Mutating an antibody Fv against a YCII-related domain protein

The target is a YCII-related domain-containing protein from Nitrososphaerota, possibly one domain of a longer chain. Its site comprises a helical stretch, an adjoining strand and nearby loops. All structures and outcomes described here are computed, and none is measured.

Target sequence: MPYFVVLLETIAGVEPTQNQRRSHLDHLASLKARGILFASGRFKDGSGGLYILEAKNIEEARSLAESDPYVKFGLRRCTVKEWDRVY

Starting antibody Fv: VH: QVQLVQSGGEVKKPGASVKVSCKASGYTFTSHAISWVRQAPGQGLEWMGWIYPKDGDTNYEQKFQGRVTMTTDTSTGTAYMELRSLTSDDTAVYYCARRYFISDEKKSGYFLDVWGQGTTVTVSS VL: DIQLTQSPDSLAVSLGERATINCKSSQSFLPSNDGYTDLAWYQQKPGQPPKLLIYWNSKRFSGVPDRFSGSGSGTDFTLTISSLQAEDVAVYYCQQFYGGTLTFGGGTKVDIK

Structure prediction before any mutation:
């Protein structure tokens, strides 16, 4: 299974509500329960975070990324990049 | 060929409700949000809200909060917009449009790439 | 929230001449220097639904003639029709997606002089 980085960056003037943060965490928990969340974390400088998915292709990875409440509600700037895991 | 086909025009009295349908075809219905946009005669475009069919999440423009309900039927690929407590100010053409999320390695964005033909709702006494 | 102000409200341009439409956002949301902007332009001909022309500020949608171009950054954006054709008579709208909401400009009507 190929790996994909989902990069989430903060947007000036846009803050998720408490409920939206919970929904984002539920999204991540769902991906983990499905065995397709390889890693997840926030940047310590507060500029955002990323998570790494296993998906069959880029189209699936983008679909998974868009279902994230942070993405579908436009609360983070989202980019998706295929990642060749070496180690 | 991606298509959105809307229900026919309606004439309503003040205080009534209207429910407009939008049948999608040619793409995976659950993969994209559907936005609803209206246009009063001689006026500009006014976004009403969107619904994400995969999970039913909605986001309504504040002006319509409490008066609008957006739903989907994923088995038929159909989106619905219901507007309640109609006044003459609600006379407009109502459009559904597919919200396309695009992301490459460097950029992302959202736009309305496919539009329905429009449904005219006339509210008069 | 974001307000988009278009100018002019209307303009008349001779066939083959340049038409310029401005869109001003009440708030800058460009956080970086990479040119990323989630701004789109739509064309609406009389009696028709809107059609997407431009996304990402400057990227032409499939099938859009190259006489249409978008530019700008920060709060100031421009749609240019380099050589106006008869089929370009329409109302043009800018649009932003910000914080989960879509905002449209008020529209600019383009006619032939």
């Amino acid at each position: 299974m190929p790996y994909f980085v989902v990069l989430l960056e903060t947007i000036a003037g846009v803050e998720p509500t408490q409920n939206q943060r919970r929904s984002h965490l539920d999204h991540l928990a769902s991906l983990k329960a499905r065995g397709i969340l390889f890693a997840s974390g926030r940047f310590k400088d507060g500029s955002g975070g990323l998570y790494i998915l296993e998906a069959k292709n880029i189209e699936e990875a983008r679909s998974l990324a868009e279902s994230d409440p942070y993405v579908k509600f436009g609360l983070r700037r989202c980019t998706v990049k295929e990642w060749d895991r070496v180690y | 060929q991606v298509q959105l086909v809307q229900s026919g025009g309606e004439v309503k009295k003040p205080g009534a409700s209207v429910k407009v349908s939008c049948k999608a075809s040619g793409y995976t219905f659950t993969s994209h949000a559907i936005s609803w946009v209206r246009q009063a005669p001689g006026q500009g475009l006014e976004w009403m809200g969107w619904i994400y069919p995969k999970d039913g999440d909605t986001n309504y423009e504040q002006k319509f909060q409490g008066r609008v309900t957006m739903t989907t039927d994923t088995s038929t690929g159909t989106a619905y917009m219901e507007l309640r407590s109609l006044t003459s100010d609600d006379t407009a053409v109502y459009y559904c449009a597919r919200r396309y999320f695009i992301s490459d390695e460097k950029k992302s964005g959202y736009f309305l790439d496919v539009w329905g033909q429009g449904t005219t709702v006339t509210v008069s006494s | 929230d974001i307000q988009l102000t278009q100018s002019p409200d209307s303009l008349a341009v001779s066939l083959g001449e340049r038409a310029t439409i401005n869109c001003k956002s009440s708030q800058s949301f460009l956080p970086s220097n990479d040119g990323y902007t989630d701004l789109a332009w739509y064309q609406q001909k009389p009696g028709q639904p809107p059609k997407l022309l431009i996304y990402w500020n400057s990227k032409r949608f499939s099938g859009v003639p190259d006489r249409f171009s978008g530019s700008g950054s920060g709060t100031d954006f421009t749609l240019t029709i380099s050589s106006l054709q008869a089929e370009d008579v329409a109302v043009y709208y800018c649009q932003q997606f910000y914080g989960g909401t879509l905002t449209f400009g008020g529209g600019t009507k383009v006619d032939i002089k």

Antibody residues carry the prefix HC (heavy chain) or LC (light chain) and are numbered sequentially along each chain. Residues without a prefix belong to the target. Initially, CDR-H2 meets Lys72 and Phe73, CDR-H3 lies along Cys78 to Lys81, and the light chain reaches Val14, Gly74 and Arg77. Each round mutates the working design, the best so far, and is compared with it.

Round 1, HC Ser103→Val with HC Glu105→Asp, merits a look because it improves predicted binding. The serine hydrogen-bonds to the backbone of Cys78 and Val80. Valine gives up those bonds, keeps the backbone bond to Arg62 and nestles against Arg62, Cys78, Thr79 and Val80. HC Asp105 still touches Lys81, and HC Asp104 gains a backbone bond with Val80. A closer nonpolar fit along the strand plausibly helps, and both mutations carry forward.

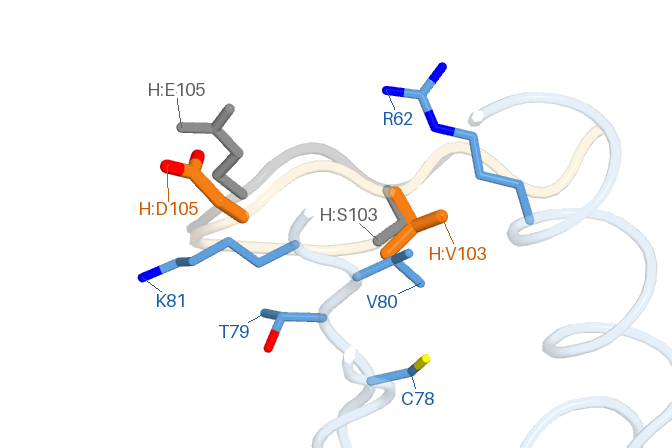
HC Ser103→Val and HC Glu105→Asp beside Arg62 and Cys78 to Lys81, with old side chains gray, new ones orange and target residues blue. In every panel, a dashed line is a polar contact in that particular model; only those that persist from model to model count as bonds in the text.

For the round 2 variant, HC Trp50→Leu with LC Phe97→Leu, predicted binding strength holds about level. The tryptophan rests against Lys72 and Phe73, whereas leucine only grazes Phe73. LC Leu97 keeps Gly74 but loses Phe73. Neither ring appears essential, and the working design stands.

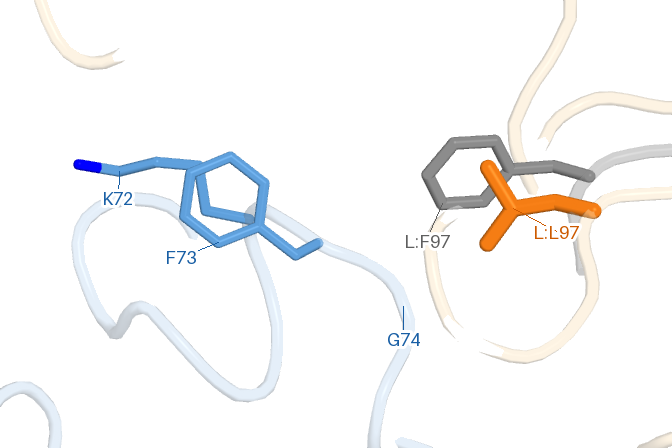
LC Phe97→Leu near Lys72, Phe73 and Gly74.

In round 3, the predicted effect of HC Trp50→Tyr with HC Val103→Asn is much weaker binding. The variant cannot be placed reliably on the target, so its contacts are unknown. Polar asparagine may suit the valine's snug site poorly, but the tyrosine could also be responsible. Both are dropped.

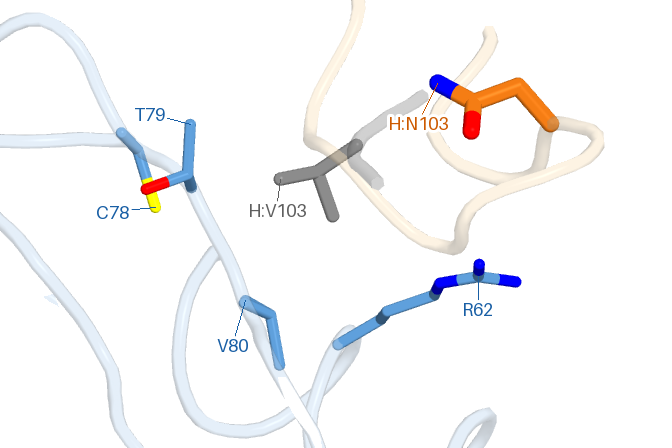
HC Val103→Asn laid onto the earlier design's pose, near Arg62, Cys78, Thr79 and Val80.

In round 4, modelled binding after HC Val103→Tyr and LC Tyr98→Ile is far worse than that of the working design. HC Tyr103 loses Cys78, Thr79 and the bond to Arg62, and HC Asp104 loses its bond with Val80, suggesting that the ring is too bulky. LC Ile98 keeps Val14 but lacks the hydrogen bond to Ala12. Neither is kept.

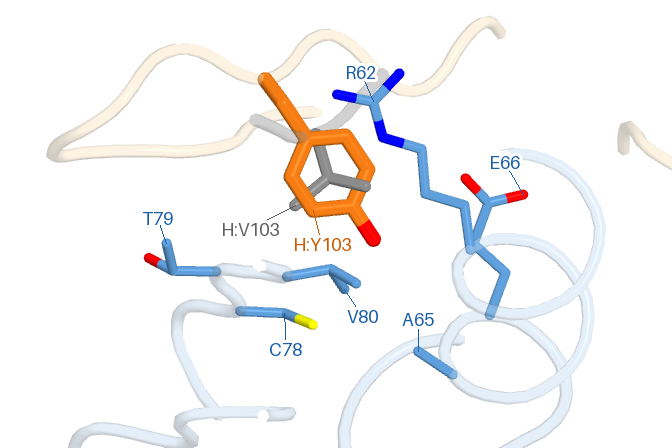
HC Val103→Tyr among Arg62, Ala65, Glu66, Cys78, Thr79 and Val80.

Round 5, HC Thr58→Ala with HC Ser108→Arg, merits a look because it severely impairs predicted binding. No dependable model of the complex emerges. The threonine only brushes Phe73, while the serine sits against Cys78 and bonds to its backbone. Crowding by the long arginine is therefore the likelier cause, and the pair is discarded.

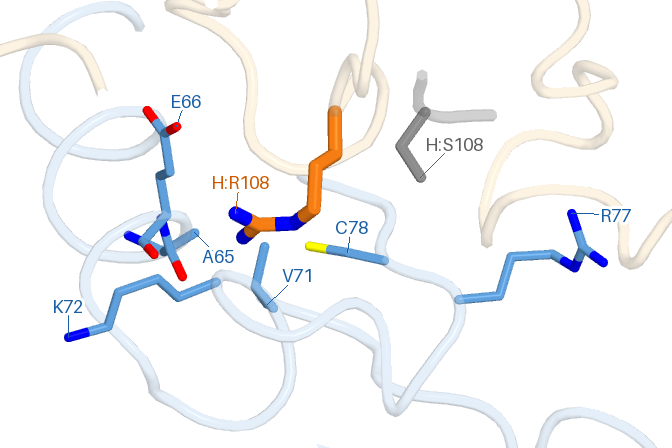
HC Ser108→Arg laid onto the earlier design's pose, near Ala65, Glu66, Val71, Lys72, Arg77 and Cys78.

For the round 6 variant, HC Asp104→Thr with LC Pro31→Phe, predicted binding strength grows. Threonine keeps the backbone bond with Val80, and phenylalanine lies against Arg77 as proline does. Threonine favors extended backbones and aromatic rings pair well with arginine, but the unchanged contacts do not explain the gain. Both join the working design.

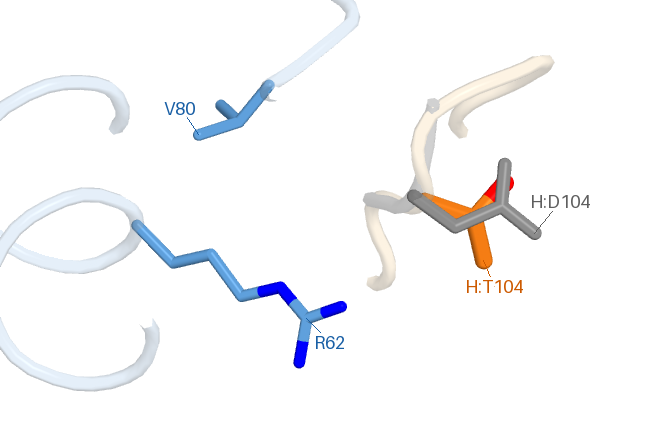
HC Asp104→Thr beside Arg62 and Val80.

In round 7, HC Thr58→Arg with LC Gly99→Arg is expected to make binding neither stronger nor weaker. HC Arg58 remains marginal to Phe73. LC Arg99 reaches Val14, which the glycine does not, and LC Asp34 gains a salt bridge with Arg77, while LC Tyr98 loses its bond to Ala12. These changes may offset one another, and neither mutation is adopted.

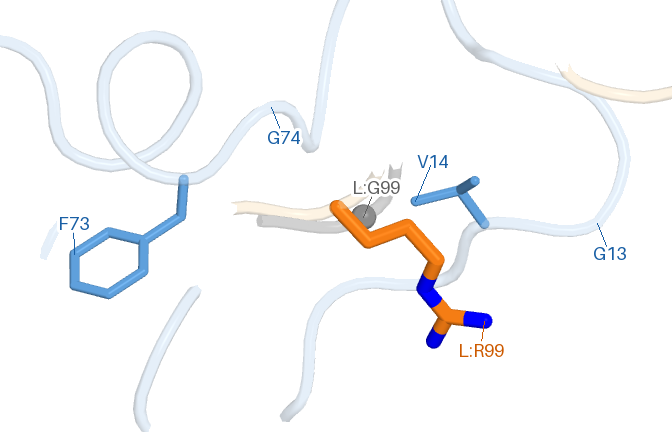
LC Gly99→Arg near Gly13, Val14, Phe73 and Gly74.

In round 8, computed binding after HC Thr104→Lys and LC Asn33→Thr is worse than that of the working design. LC Thr33 adds hydrogen bonds to Glu9 and Arg77 where asparagine has no stable contact. However, the lysine loses the backbone bond with Val80, and HC Val103 loses Cys78 and its bond to Arg62. Loosening along the strand apparently outweighs the additions, so both are dropped.

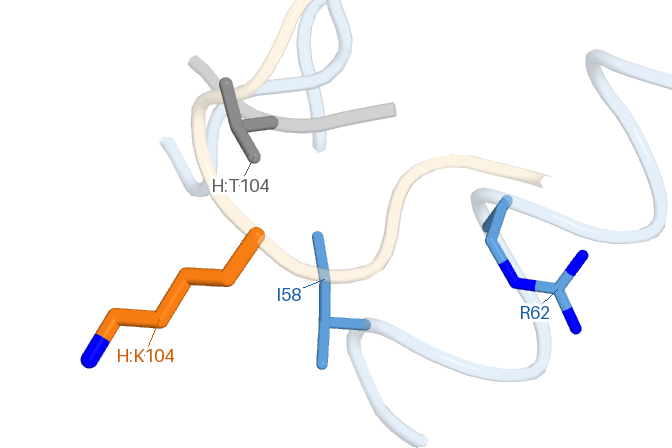
HC Thr104→Lys near Ile58 and Arg62.

Round 9, HC Ser31→Asn with LC Tyr98→Trp, merits a look because it hardly moves predicted binding. The serine only skims Glu66, whereas asparagine hydrogen-bonds to Ser63, as HC Lys54 now does. Tryptophan keeps the Val14 contact but gives up the bond to Ala12. That bond seems expendable here, and the working design is unchanged.

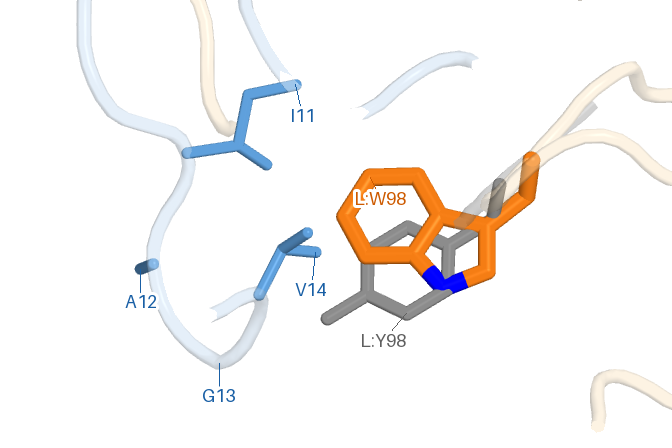
LC Tyr98→Trp beside Ile11, Ala12, Gly13 and Val14.

For the round 10 variant, HC Tyr52→Glu with HC Asp105→Gln, predicted binding strength shrinks sharply. Glutamine retains Lys81 and adds a backbone bond with Val80. Glutamate keeps Lys72 but loses the tyrosine's contact with Glu66, and HC Asp57 lies less closely against Lys72. Replacing a ring with an acid near Glu66 is the more plausible liability. Neither is kept.

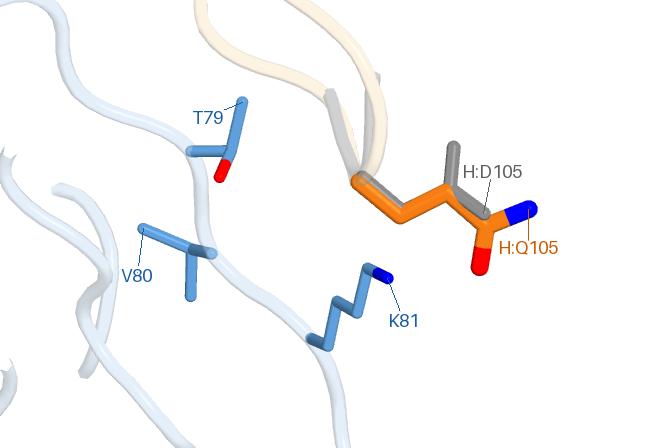
HC Asp105→Gln beside Thr79, Val80 and Lys81.

In round 11, the predicted effect of HC Tyr110→Glu with LC Phe29→Asp is much weaker binding. The tyrosine's hydrogen bond to the Val71 backbone disappears, as does the phenylalanine's faint contact with Arg77. Neither acid engages the target steadily, and LC Tyr36 leaves Arg77. The lost rings may support the loops around them, and the pair is rejected.

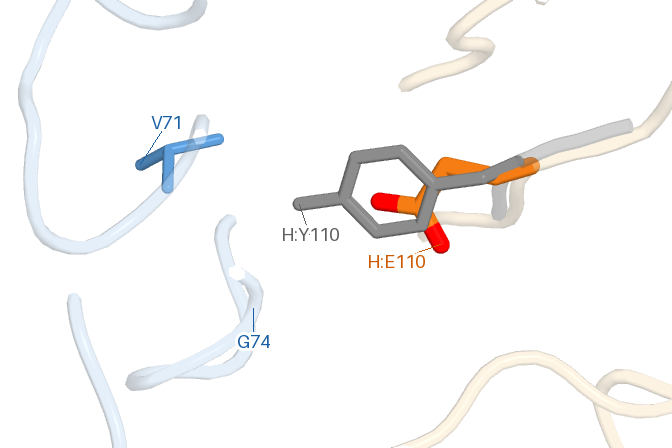
HC Tyr110→Glu near Val71 and Gly74.

In round 12, modelled binding after HC Trp50→Val and LC Gly100→Tyr falls far below that of the working design. Valine no longer holds Lys72 or Phe73, and LC Tyr100 loses the glycine's backbone bond with Phe73. HC Tyr52 gains a bond to Lys72, but the hold on Phe73 appears to loosen from both chains. Both mutations are discarded.

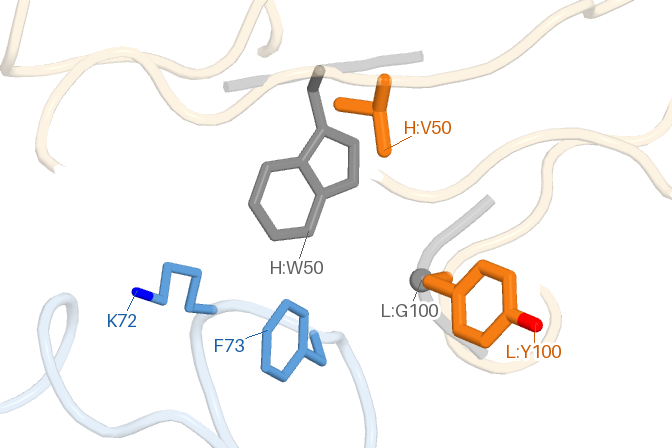
LC Gly100→Tyr and HC Trp50→Val near Lys72 and Phe73.

Round 13, HC Val103→Leu with HC Thr104→Lys, merits a look because it greatly impairs predicted binding. Leucine loses Thr79 and the bond to Arg62, lysine again loses the bond with Val80, and HC Asp105 leaves Lys81. The setback exceeds that of round 8, which shares the lysine, suggesting that even leucine fits poorly, although the other mutation differs. Neither carries forward.

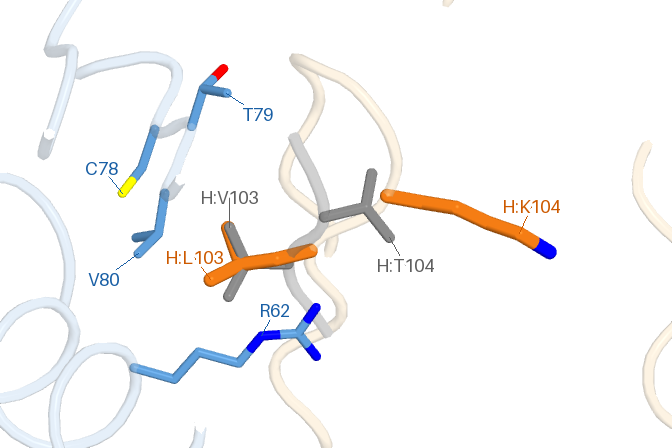
HC Val103→Leu and HC Thr104→Lys beside Arg62, Cys78, Thr79 and Val80.

For the round 14 variant, HC His32→Thr with LC Gly100→Leu, predicted binding strength drops steeply. Threonine hydrogen-bonds to Glu66, which histidine does not engage. Leucine touches Phe73 and Leu75 but forfeits the backbone bond with Phe73. As in round 12, a large side chain seems to prevent that close approach, and the working design stands.

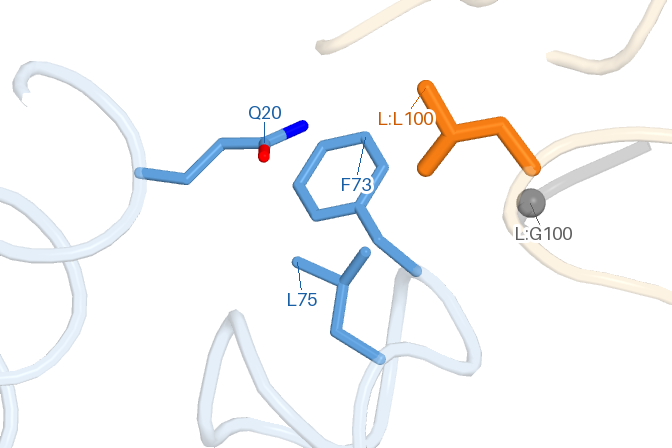
LC Gly100→Leu near Gln20, Phe73 and Leu75.

In round 15, HC Asp57→Trp with LC Phe97→Gln is expected to weaken binding greatly. Tryptophan extends the contact to Ser23 and Pro69 but sacrifices the salt bridge with Lys72. Glutamine scarcely reaches Gly74, against which the phenylalanine rests. The added surface apparently cannot repay these losses, and both are dropped.

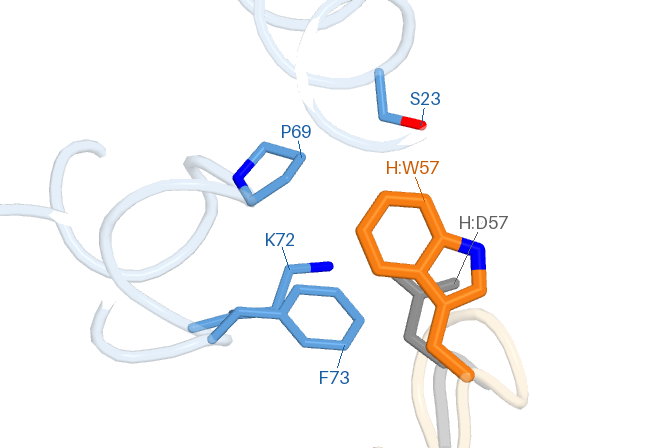
HC Asp57→Trp among Ser23, Pro69, Lys72 and Phe73.

In round 16, computed binding after HC Tyr110→Phe and LC Gly100→Ser is on par with that of the working design. Phenylalanine loses the bond to Val71 but touches Lys72, suggesting that the ring matters more than its hydroxyl. Serine preserves the backbone bond with Phe73 and adds a side-chain bond, so a small residue seems to fit. Neither is adopted.

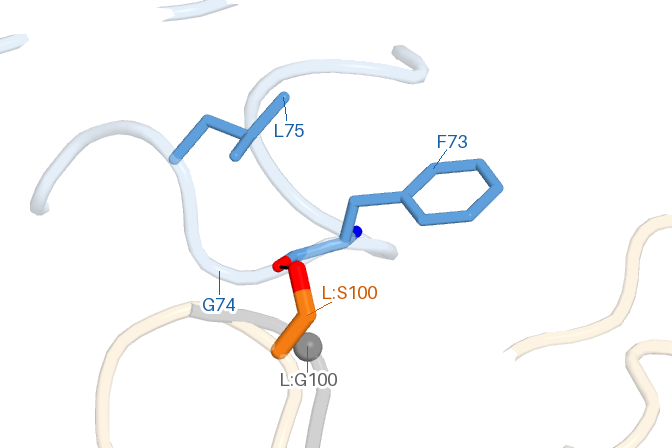
LC Gly100→Ser beside Phe73, Gly74 and Leu75.

Round 17, HC Ser108→Val with LC Asp38→Glu, merits a look because it strongly impairs predicted binding. Neither light-chain acid contacts the target steadily. Valine trades the hydrogen bond to Cys78 for contact with Glu66, Val71 and Cys78. HC Phe101 shifts from Val71 and Cys78 to Arg62, and HC Val103 loses its Arg62 bond. Despite new bonds to Glu66 and Val80 elsewhere, the valine probably crowds CDR-H3. The pair is rejected.

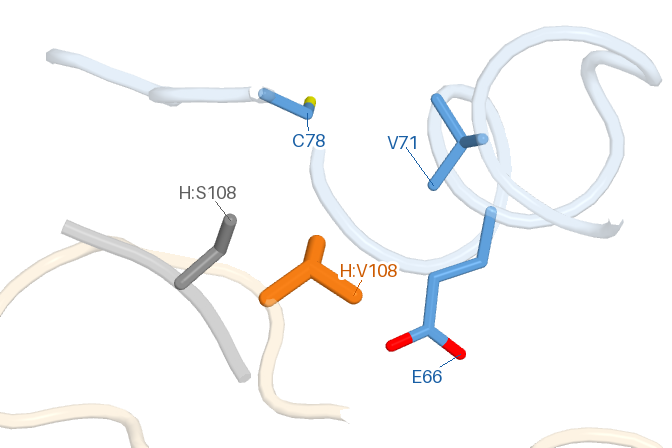
HC Ser108→Val among Glu66, Val71 and Cys78.

In round 18, for HC Ser31→Asp with HC His32→Lys, predicted binding strength grows. Aspartate stays peripheral, like the serine, just brushing Ser63 and Glu66. Lysine forms a salt bridge with Glu66 where histidine has no stable contact. This charge pair is the likeliest source of the gain, though it is not tested alone. Both carry forward.

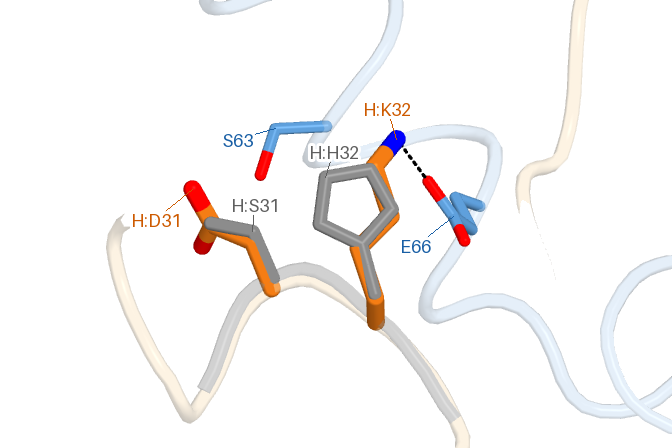
HC Ser31→Asp and HC His32→Lys near Ser63 and Glu66.

The best design overall combines rounds 1, 6 and 18. Its interface is modelled with confidence, and it is predicted to bind far better than the starting antibody.

Final antibody Fv: VH: QVQLVQSGGEVKKPGASVKVSCKASGYTFTDKAISWVRQAPGQGLEWMGWIYPKDGDTNYEQKFQGRVTMTTDTSTGTAYMELRSLTSDDTAVYYCARRYFIVTDKKSGYFLDVWGQGTTVTVSS VL: DIQLTQSPDSLAVSLGERATINCKSSQSFLFSNDGYTDLAWYQQKPGQPPKLLIYWNSKRFSGVPDRFSGSGSGTDFTLTISSLQAEDVAVYYCQQFYGGTLTFGGGTKVDIK

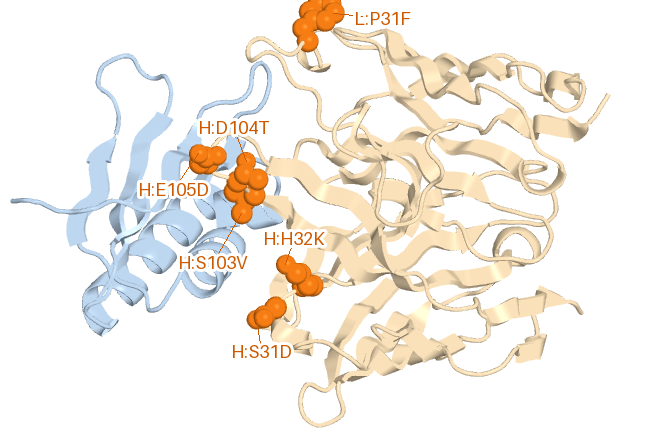
The final complex, with the target pale blue, the antibody pale orange and side chains that differ from the start as orange spheres.

Because mutations come in pairs, preferences at single positions remain inferences. Along the strand from Cys78 to Lys81, the predictions favor compact side chains: valine at HC 103, threonine at HC 104 with its backbone bonded to Val80, and serine at HC 108. Around Val71 to Gly74, they favor aromatic residues at HC 52 and HC 110, large nonpolar ones at HC 50 and LC 97, and glycine or serine at LC 100. They also favor complementary charge, with HC Lys32 facing Glu66 and HC Asp55 and HC Asp57 facing Lys72.

The predictions argue against larger side chains at HC 103, HC 108 and LC 100, lysine at HC 104, and acids in place of interface rings. Above all, they disfavor new contacts gained at the expense of the backbone bonds to Phe73, Cys78 and Val80.